Designing a minibinder against a PLP-dependent transferase

The target was a PLP-dependent transferase from Paratractidigestivibacter faecalis.

Target sequence: MGAPSNNAAQFGPLVAVAAGGPPLDRLAELAESMPAGEWRARSDAAQAVACYLACHPRVAAVRYPGLTSDPDYQRASSTLRCGFGPWVDVCPAGGEKPGWLRLDVTDADASAWVYRLEELLAER

Starting binder: VSNRKYPVAGLRLTADEAALFFEFLFRKGYTFKQADAEPQKYYEEFQRFLRENPGLEYEEENR

In silico complex, binder last:
């Protein structure tokens, strides 16, 4: 299994996305496409990742519908079930091209994700 | 929804507690890797940190 053979692609392909956060209609479709246990486990890991990133000094902003401060939290709470999904949008602090990147939390190991993010964000 | 607990560094924390825990780590200069290796030690330090910094607590207690 994964040696660190790939660069930042270990987070899955980071996709440049528009501001506005993970789209709730797409999350609802995704939830229907996978087993409920997988959705719940990946949602739990994404929640921890989002909390970590929201506190990180090298992250300017986070959009995740499971954060109580997120503009979509109330709507997501009433329209999504058993989790808020595996997509965490992040805007890194600084840099020459500000913008949003979508992190797809593809497995439920929150600690492994936080370790990878910690190492990545510690680099300059 | 909001009272659900998540495994964080060998602890089981709600989303709000996890945010405070990460804030604690960053303020103290601890890495997540350090905390995950010794969960009970850092949890005790975290609880002391909260007692010493009550302004960091969740403000929904106002009502």
């Amino acid at each position: 299994m994964g040696a660190p053979s790939n660069n930042a692609a270990q987070f899955g392909p980071l996709v440049a996305v528009a501001a506005g956060g993970p789209p709730l209609d797409r999350l609802a479709e995704l939830a229907e496409s996978m087993p409920a246990g997988e959705w719940r486990a990946r949602s739990d890991a994404a929640q921890a990742v989002a909390c970590y990133l929201a506190c990180h000094p090298r992250v300017a902003a986070v959009r995740y519908p499971g954060l109580t401060s997120d503009p979509d939290y109330q709507r997501a709470s009433s329209t999504l079930r058993c989790g808020f999904g595996p997509w965490v949008d992040v805007c890194p602090a600084g840099g020459e091209k500000p913008g949003w990147l979508r992190l797809d939390v593809t497995d439920a190991d929150a600690s492994a994700w936080v370790y990878r993010l910690e190492e990545l964000l510690a680099e300059r | 929804v909001s009272n659900r607990k998540y495994p964080v560094a060998g602890l089981r924390l709600t989303a709000d507690e996890a945010a405070l825990f990460f804030e604690f780590l960053f303020r103290k200069g601890y890495t997540f890797k350090q905390a995950d290796a010794e969960p009970q030690k850092y949890y005790e330090e975290f609880q002391r940190f909260l007692r010493e910094n009550p302004g960091l607590e969740y403000e929904e207690e106002n009502r």

All structures and binding effects here were computed, not measured, and may be mistaken.

Step 1. R4K/A19T was predicted to boost binding and became the incumbent, the best design so far. In a binder loop, lysine kept Arg4's salt bridge to target Asp44 but no longer pressed against the like-charged target Arg40. In the binder's first helix, threonine rested on target Cys55, which Ala19 had only grazed. Because the mutations came together, neither could be credited alone.

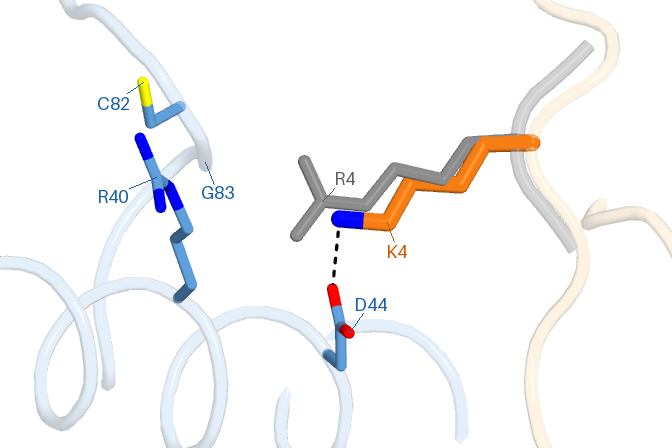
R4K, with the old side chain gray, the new one orange, and target Arg40, Asp44, Cys82 and Gly83 blue. The close-ups each come from a single predicted structure, whose polar contacts are dashed; the description keeps to bonds found in a majority of the models.

Step 2. V1Q/K33R was computed to be favorable and was carried forward. At the binder's N-terminus, Val1 had only brushed target Tyr73, whereas the longer glutamine lay against target Phe84. In the binder's second helix, arginine preserved Lys33's packing with target Tyr115, though a backbone hydrogen bond to target Glu118 disappeared. The new terminal contact was a plausible source of the gain, but Arg33 may also have contributed.

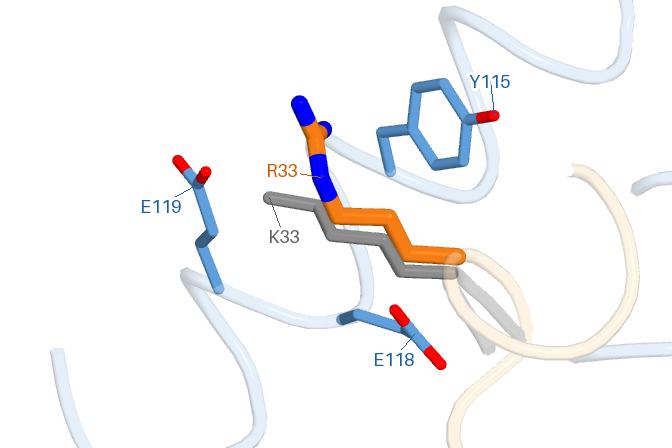
K33R beside target Tyr115, Glu118 and Glu119.

Step 3. F22V was predicted to diminish binding sharply, so the incumbent stayed. Phe22, in the binder's first helix, had covered Cys51, Tyr52 and Cys55 on a target helix. With valine, the binder could not be placed reliably. Valine is hydrophobic too, but it was probably too short to span the surface beneath the ring.

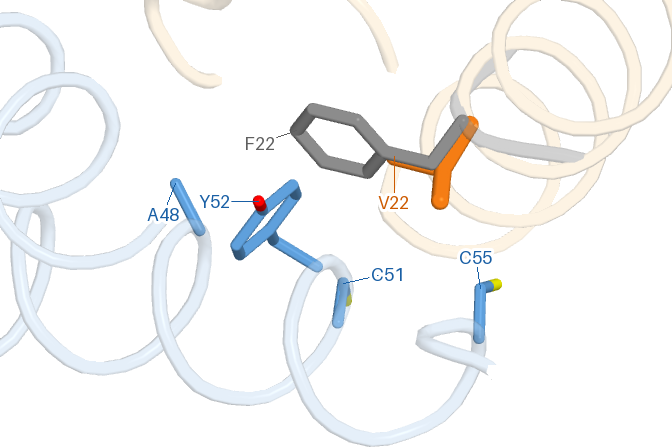
F22V laid onto the earlier design's pose, with target Ala48, Cys51, Tyr52 and Cys55.

Step 4. The reversal K4R was predicted to be helpful and was adopted. Both side chains formed a salt bridge with target Asp44 and, in these models, sat near the positive charge of target Arg40. Arginine also packed against both residues, so its broad guanidinium group may have added enough contact to outweigh any repulsion. This suggested that the gain in step 1 had come from A19T.

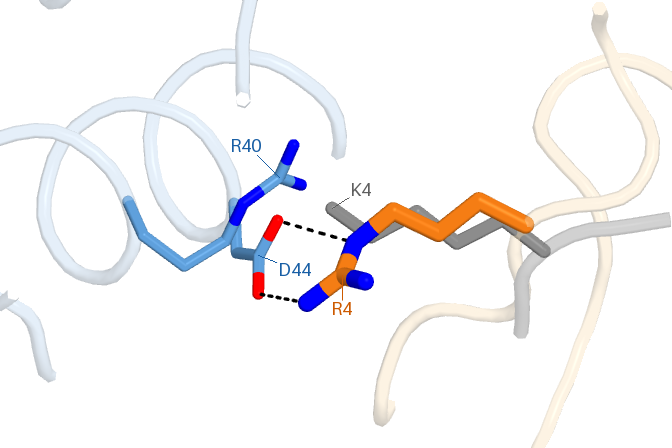
K4R next to target Arg40 and Asp44.

Step 5. F26V was computed to be unfavorable and was dropped. From the binder's first helix, Phe26 had reached across target Tyr52, Cys55, His56 and Pro57, where a helix runs into a loop. Valine retained only Pro57, suggesting that this patch needed a broad side chain as well as a nonpolar one.

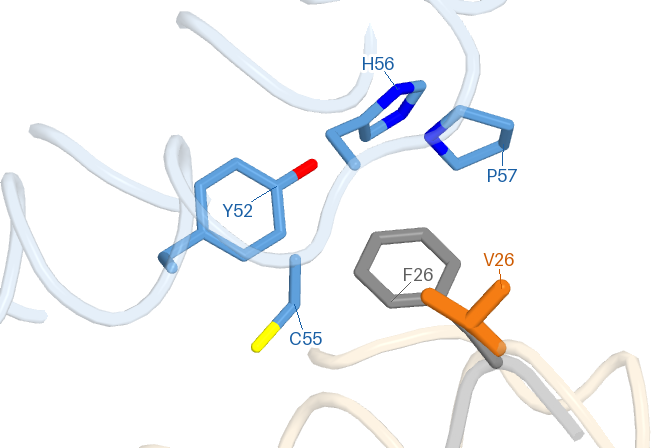
F26V with target Tyr52, Cys55, His56 and Pro57.

Step 6. T19E/E61L was predicted to boost binding and gave the next incumbent. Binder Thr19 had by now only skimmed target Cys51 and Cys55, while glutamate settled against Cys51, perhaps through the methylene groups of its longer side chain. Position 61, in the binder's fourth helix, made no lasting target contact with either residue. The contacts pointed to Glu19, although an indirect effect of Leu61 remained possible.

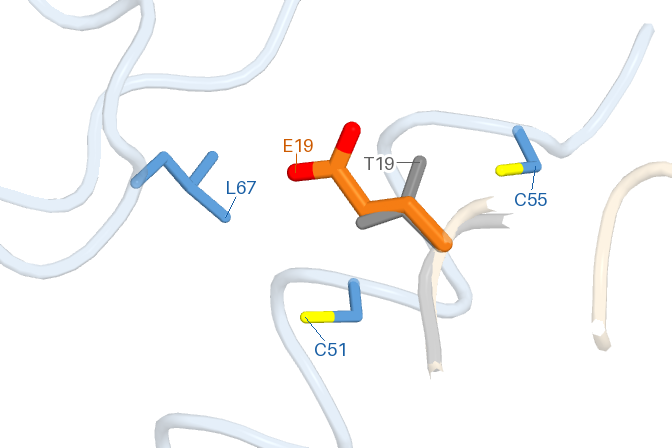
T19E near target Cys51, Cys55 and Leu67.

Step 7. A15L was predicted to be very harmful and was discarded. At this site in the binder's first helix, alanine and leucine both touched target Gln47, but with leucine, binder Ala18 lost its contact with target Cys51. The extra bulk may have wedged the helix away from a surface that alanine let it approach closely.

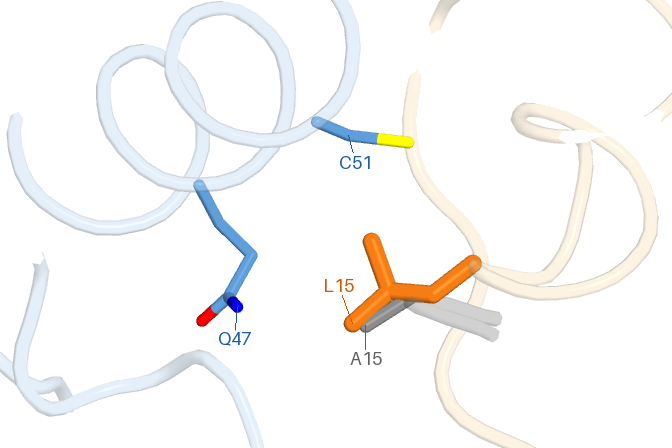
A15L beside target Gln47 and Cys51.

Step 8. Q1L was predicted to diminish binding, leaving the incumbent in place. Binder Gln1 had leaned on target Phe84, while leucine found no consistent partner. Hydrophobicity alone apparently could not hold the chain end against this target loop, where glutamine's amide offered the option of hydrogen bonding.

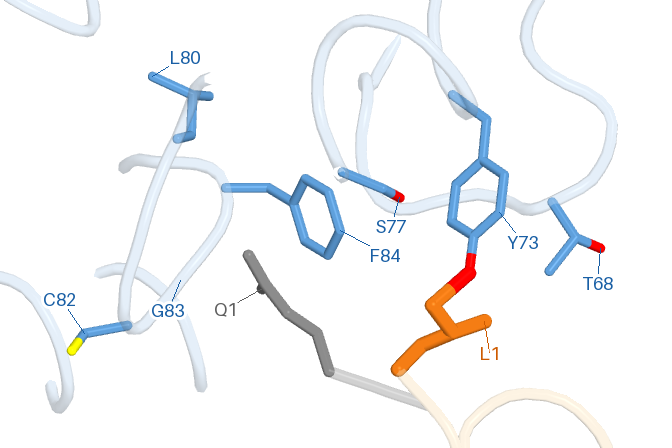
Q1L with nearby target residues, including Tyr73, Leu80, Gly83 and Phe84.

Step 9. D16A/F26R was computed to be strongly unfavorable and was not kept. In the binder's first helix, alanine removed Asp16's hydrogen bond to target Thr68. Arginine reached only target Pro57 within the patch that Phe26 had covered, and binder Thr31 also parted from target Glu118. Both the missing hydrogen bond and a charge on a largely nonpolar patch could have mattered, and their costs could not be separated.

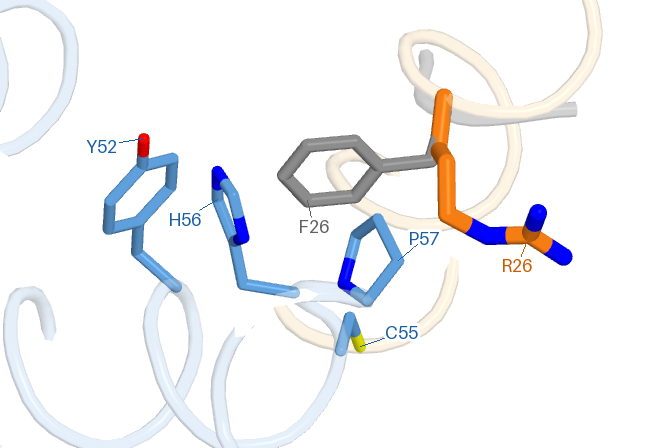
F26R with target Tyr52, Cys55, His56 and Pro57.

Step 10. E23K/F26S was predicted to diminish binding greatly and was set aside. The variant had no dependable placement on the target. Glu23, in the binder's first helix, had made only glancing contact with target Cys55, while Phe26 had packed broadly. Trading that ring for a small polar serine seemed the likelier cause, though the charge reversal may have added to it.

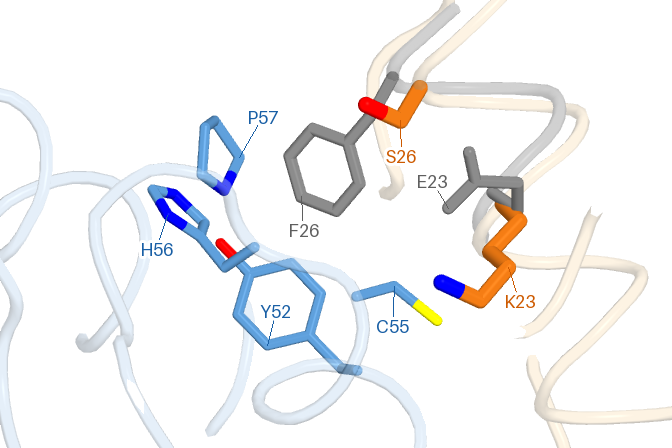
E23K/F26S near target Tyr52, Cys55, His56 and Pro57.

Step 11. Restoring the starting residue with Q1V was predicted to be harmful, so glutamine stayed. Valine gave up the contact with target Phe84 and formed no stable replacement. This isolated one mutation from step 2 and supported a contribution from binder Gln1, which had now outperformed both aliphatic alternatives.

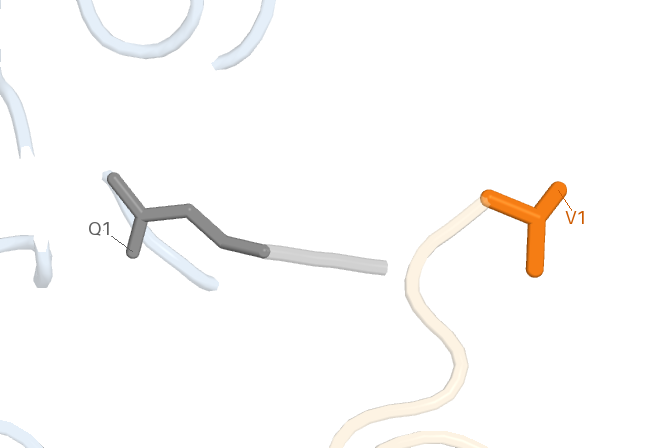
Q1V with the old binder laid onto the new pose and no target residue close enough to draw.

Step 12. F22M/T31K was computed to be highly unfavorable and was rejected. Methionine still met target Cys51, Tyr52 and Cys55, and lysine, in the loop before the binder's second helix, still met target Glu118. Elsewhere, binder Asp36 gained a hydrogen bond to target Ser111, while binder Ala15 lost touch with target Gln47. These modest shifts did not explain so large a decline.

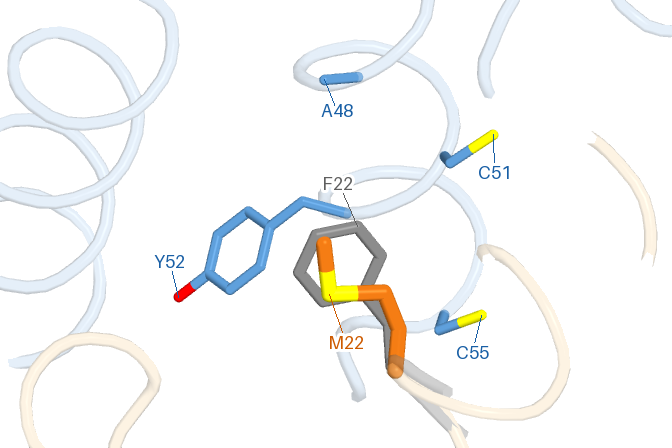
F22M beside target Ala48, Cys51, Tyr52 and Cys55.

Step 13. T31N was predicted to be very harmful, and the incumbent stood. Binder Thr31 had sat against target Glu118, which asparagine scarcely reached. Threonine's branched shape may have suited both this contact and the entry into the second helix. That reading would also fit step 12, where lysine kept the contact but lacked the shape.

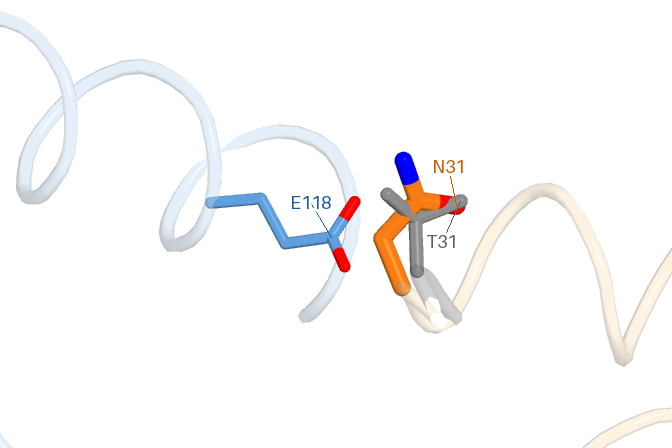
T31N next to target Glu118.

Step 14. F26Q/F32I was predicted to diminish binding severely and was abandoned. No trustworthy model of the complex emerged. Besides removing the Phe26 ring, the pair replaced Phe32 in the binder's second helix, which had nestled against target Ser111, Val114 and Tyr115 and made a backbone hydrogen bond to target Glu118. Isoleucine may have filled that site poorly, but its effect was not isolated.

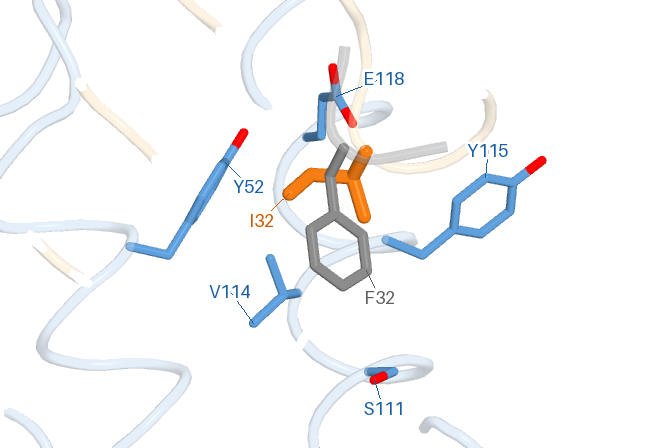
F32I among target Tyr52, Ser111, Val114, Tyr115 and Glu118.

Step 15. E19D/D36Q was computed to be strongly unfavorable and went no further. The binder's position became uncertain. In the incumbent, Glu19 had rested on target Cys51, and Asp36, in the second helix, had both packed against and hydrogen-bonded to target Tyr115. Shortening the former could have cost reach, while lengthening and neutralizing the latter could have disturbed its hydrogen bond.

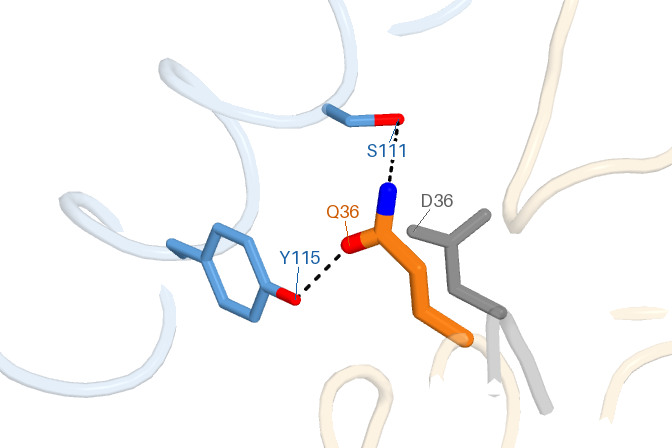
D36Q beside target Ser111 and Tyr115.

Step 16. F26V/R63L was predicted to be highly harmful and was not retained. Modelling gave no convincing bound arrangement. Valine at binder position 26 had already shed most of the ring's packing in step 5, while the binder's C-terminal Arg63 had no persistent target contact. The contacts left open whether the steeper decline came from Leu63 or from the changed incumbent.

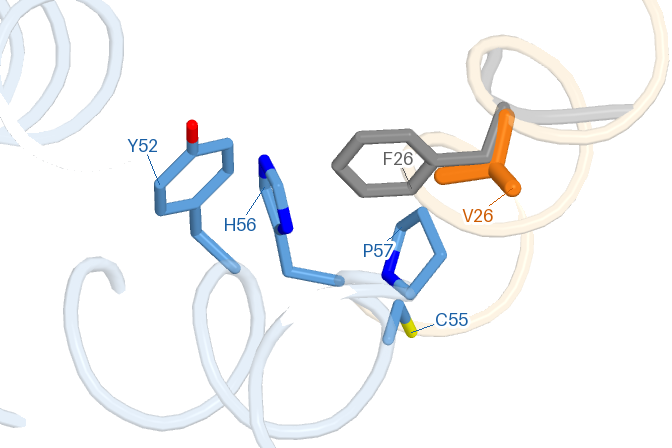
F26V near target Tyr52, Cys55, His56 and Pro57.

Step 17. Y6I was predicted to boost binding and was adopted. On the binder's first strand, Tyr6 had packed against target Asp44 and Gln47 and hydrogen-bonded to the latter. Isoleucine lost that bond but kept the packing and extended it to target Ala48. Binder Pro7 also came against target Asp44, although binder Thr31 left target Glu118. A compact, branched side chain probably let the strand fit the target helix more closely.

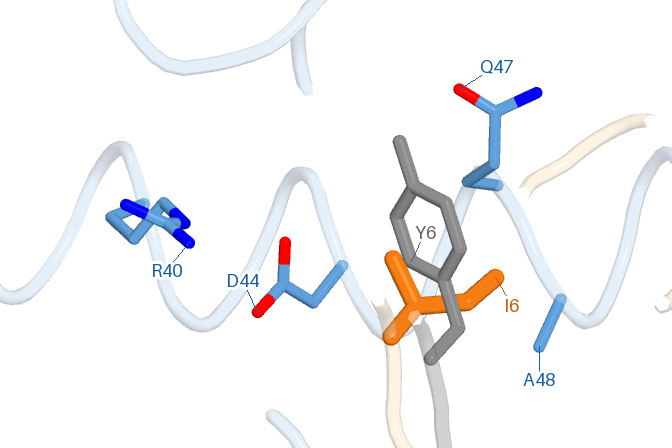
Y6I with target Arg40, Asp44, Gln47 and Ala48.

The design from step 17 was the best overall. It carried V1Q/Y6I/A19E/K33R/E61L, had a confidently modelled interface, and was computed to be far more favorable than the start.

Final binder: QSNRKIPVAGLRLTADEAELFFEFLFRKGYTFRQADAEPQKYYEEFQRFLRENPGLEYEELNR

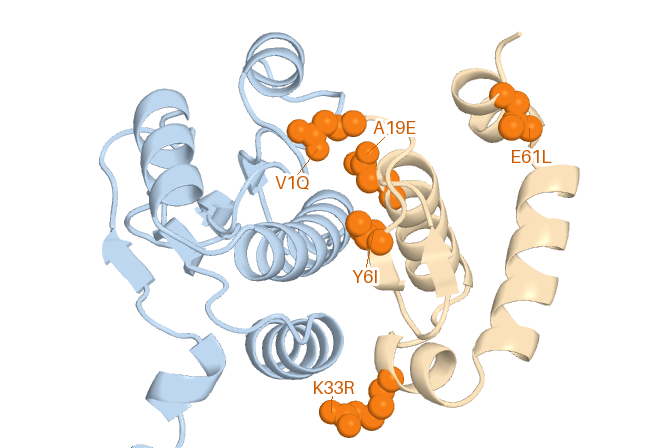
The final complex, with the target pale blue, the binder pale orange, and side chains that differ from the start as orange spheres.

Against this target, the predictions favored phenylalanines at binder positions 22 and 26, covering target Cys51, Tyr52, Cys55, His56 and Pro57. Along the same binder helix, they favored a small Ala15 against target Gln47, and the best design also placed Ala18 and Glu19 on target Cys51 and hydrogen-bonded Asp16 to target Thr68. Binder Phe32, Arg33 and Asp36 gathered around target Tyr115, with Arg33 forming a salt bridge to target Glu119, although these positions were only changed in paired mutations.

Near the binder's N-terminus, the predictions preferred Gln1, whose hydrogen bonds in the final model reached the backbone of target Leu80 and Gly83. They also preferred Arg4 paired with target Asp44 and a compact Ile6 reaching target Ala48. They argued against shrinking either phenylalanine in the first helix, adding bulk at binder position 15, putting valine or leucine at position 1, or exchanging Thr31 for asparagine.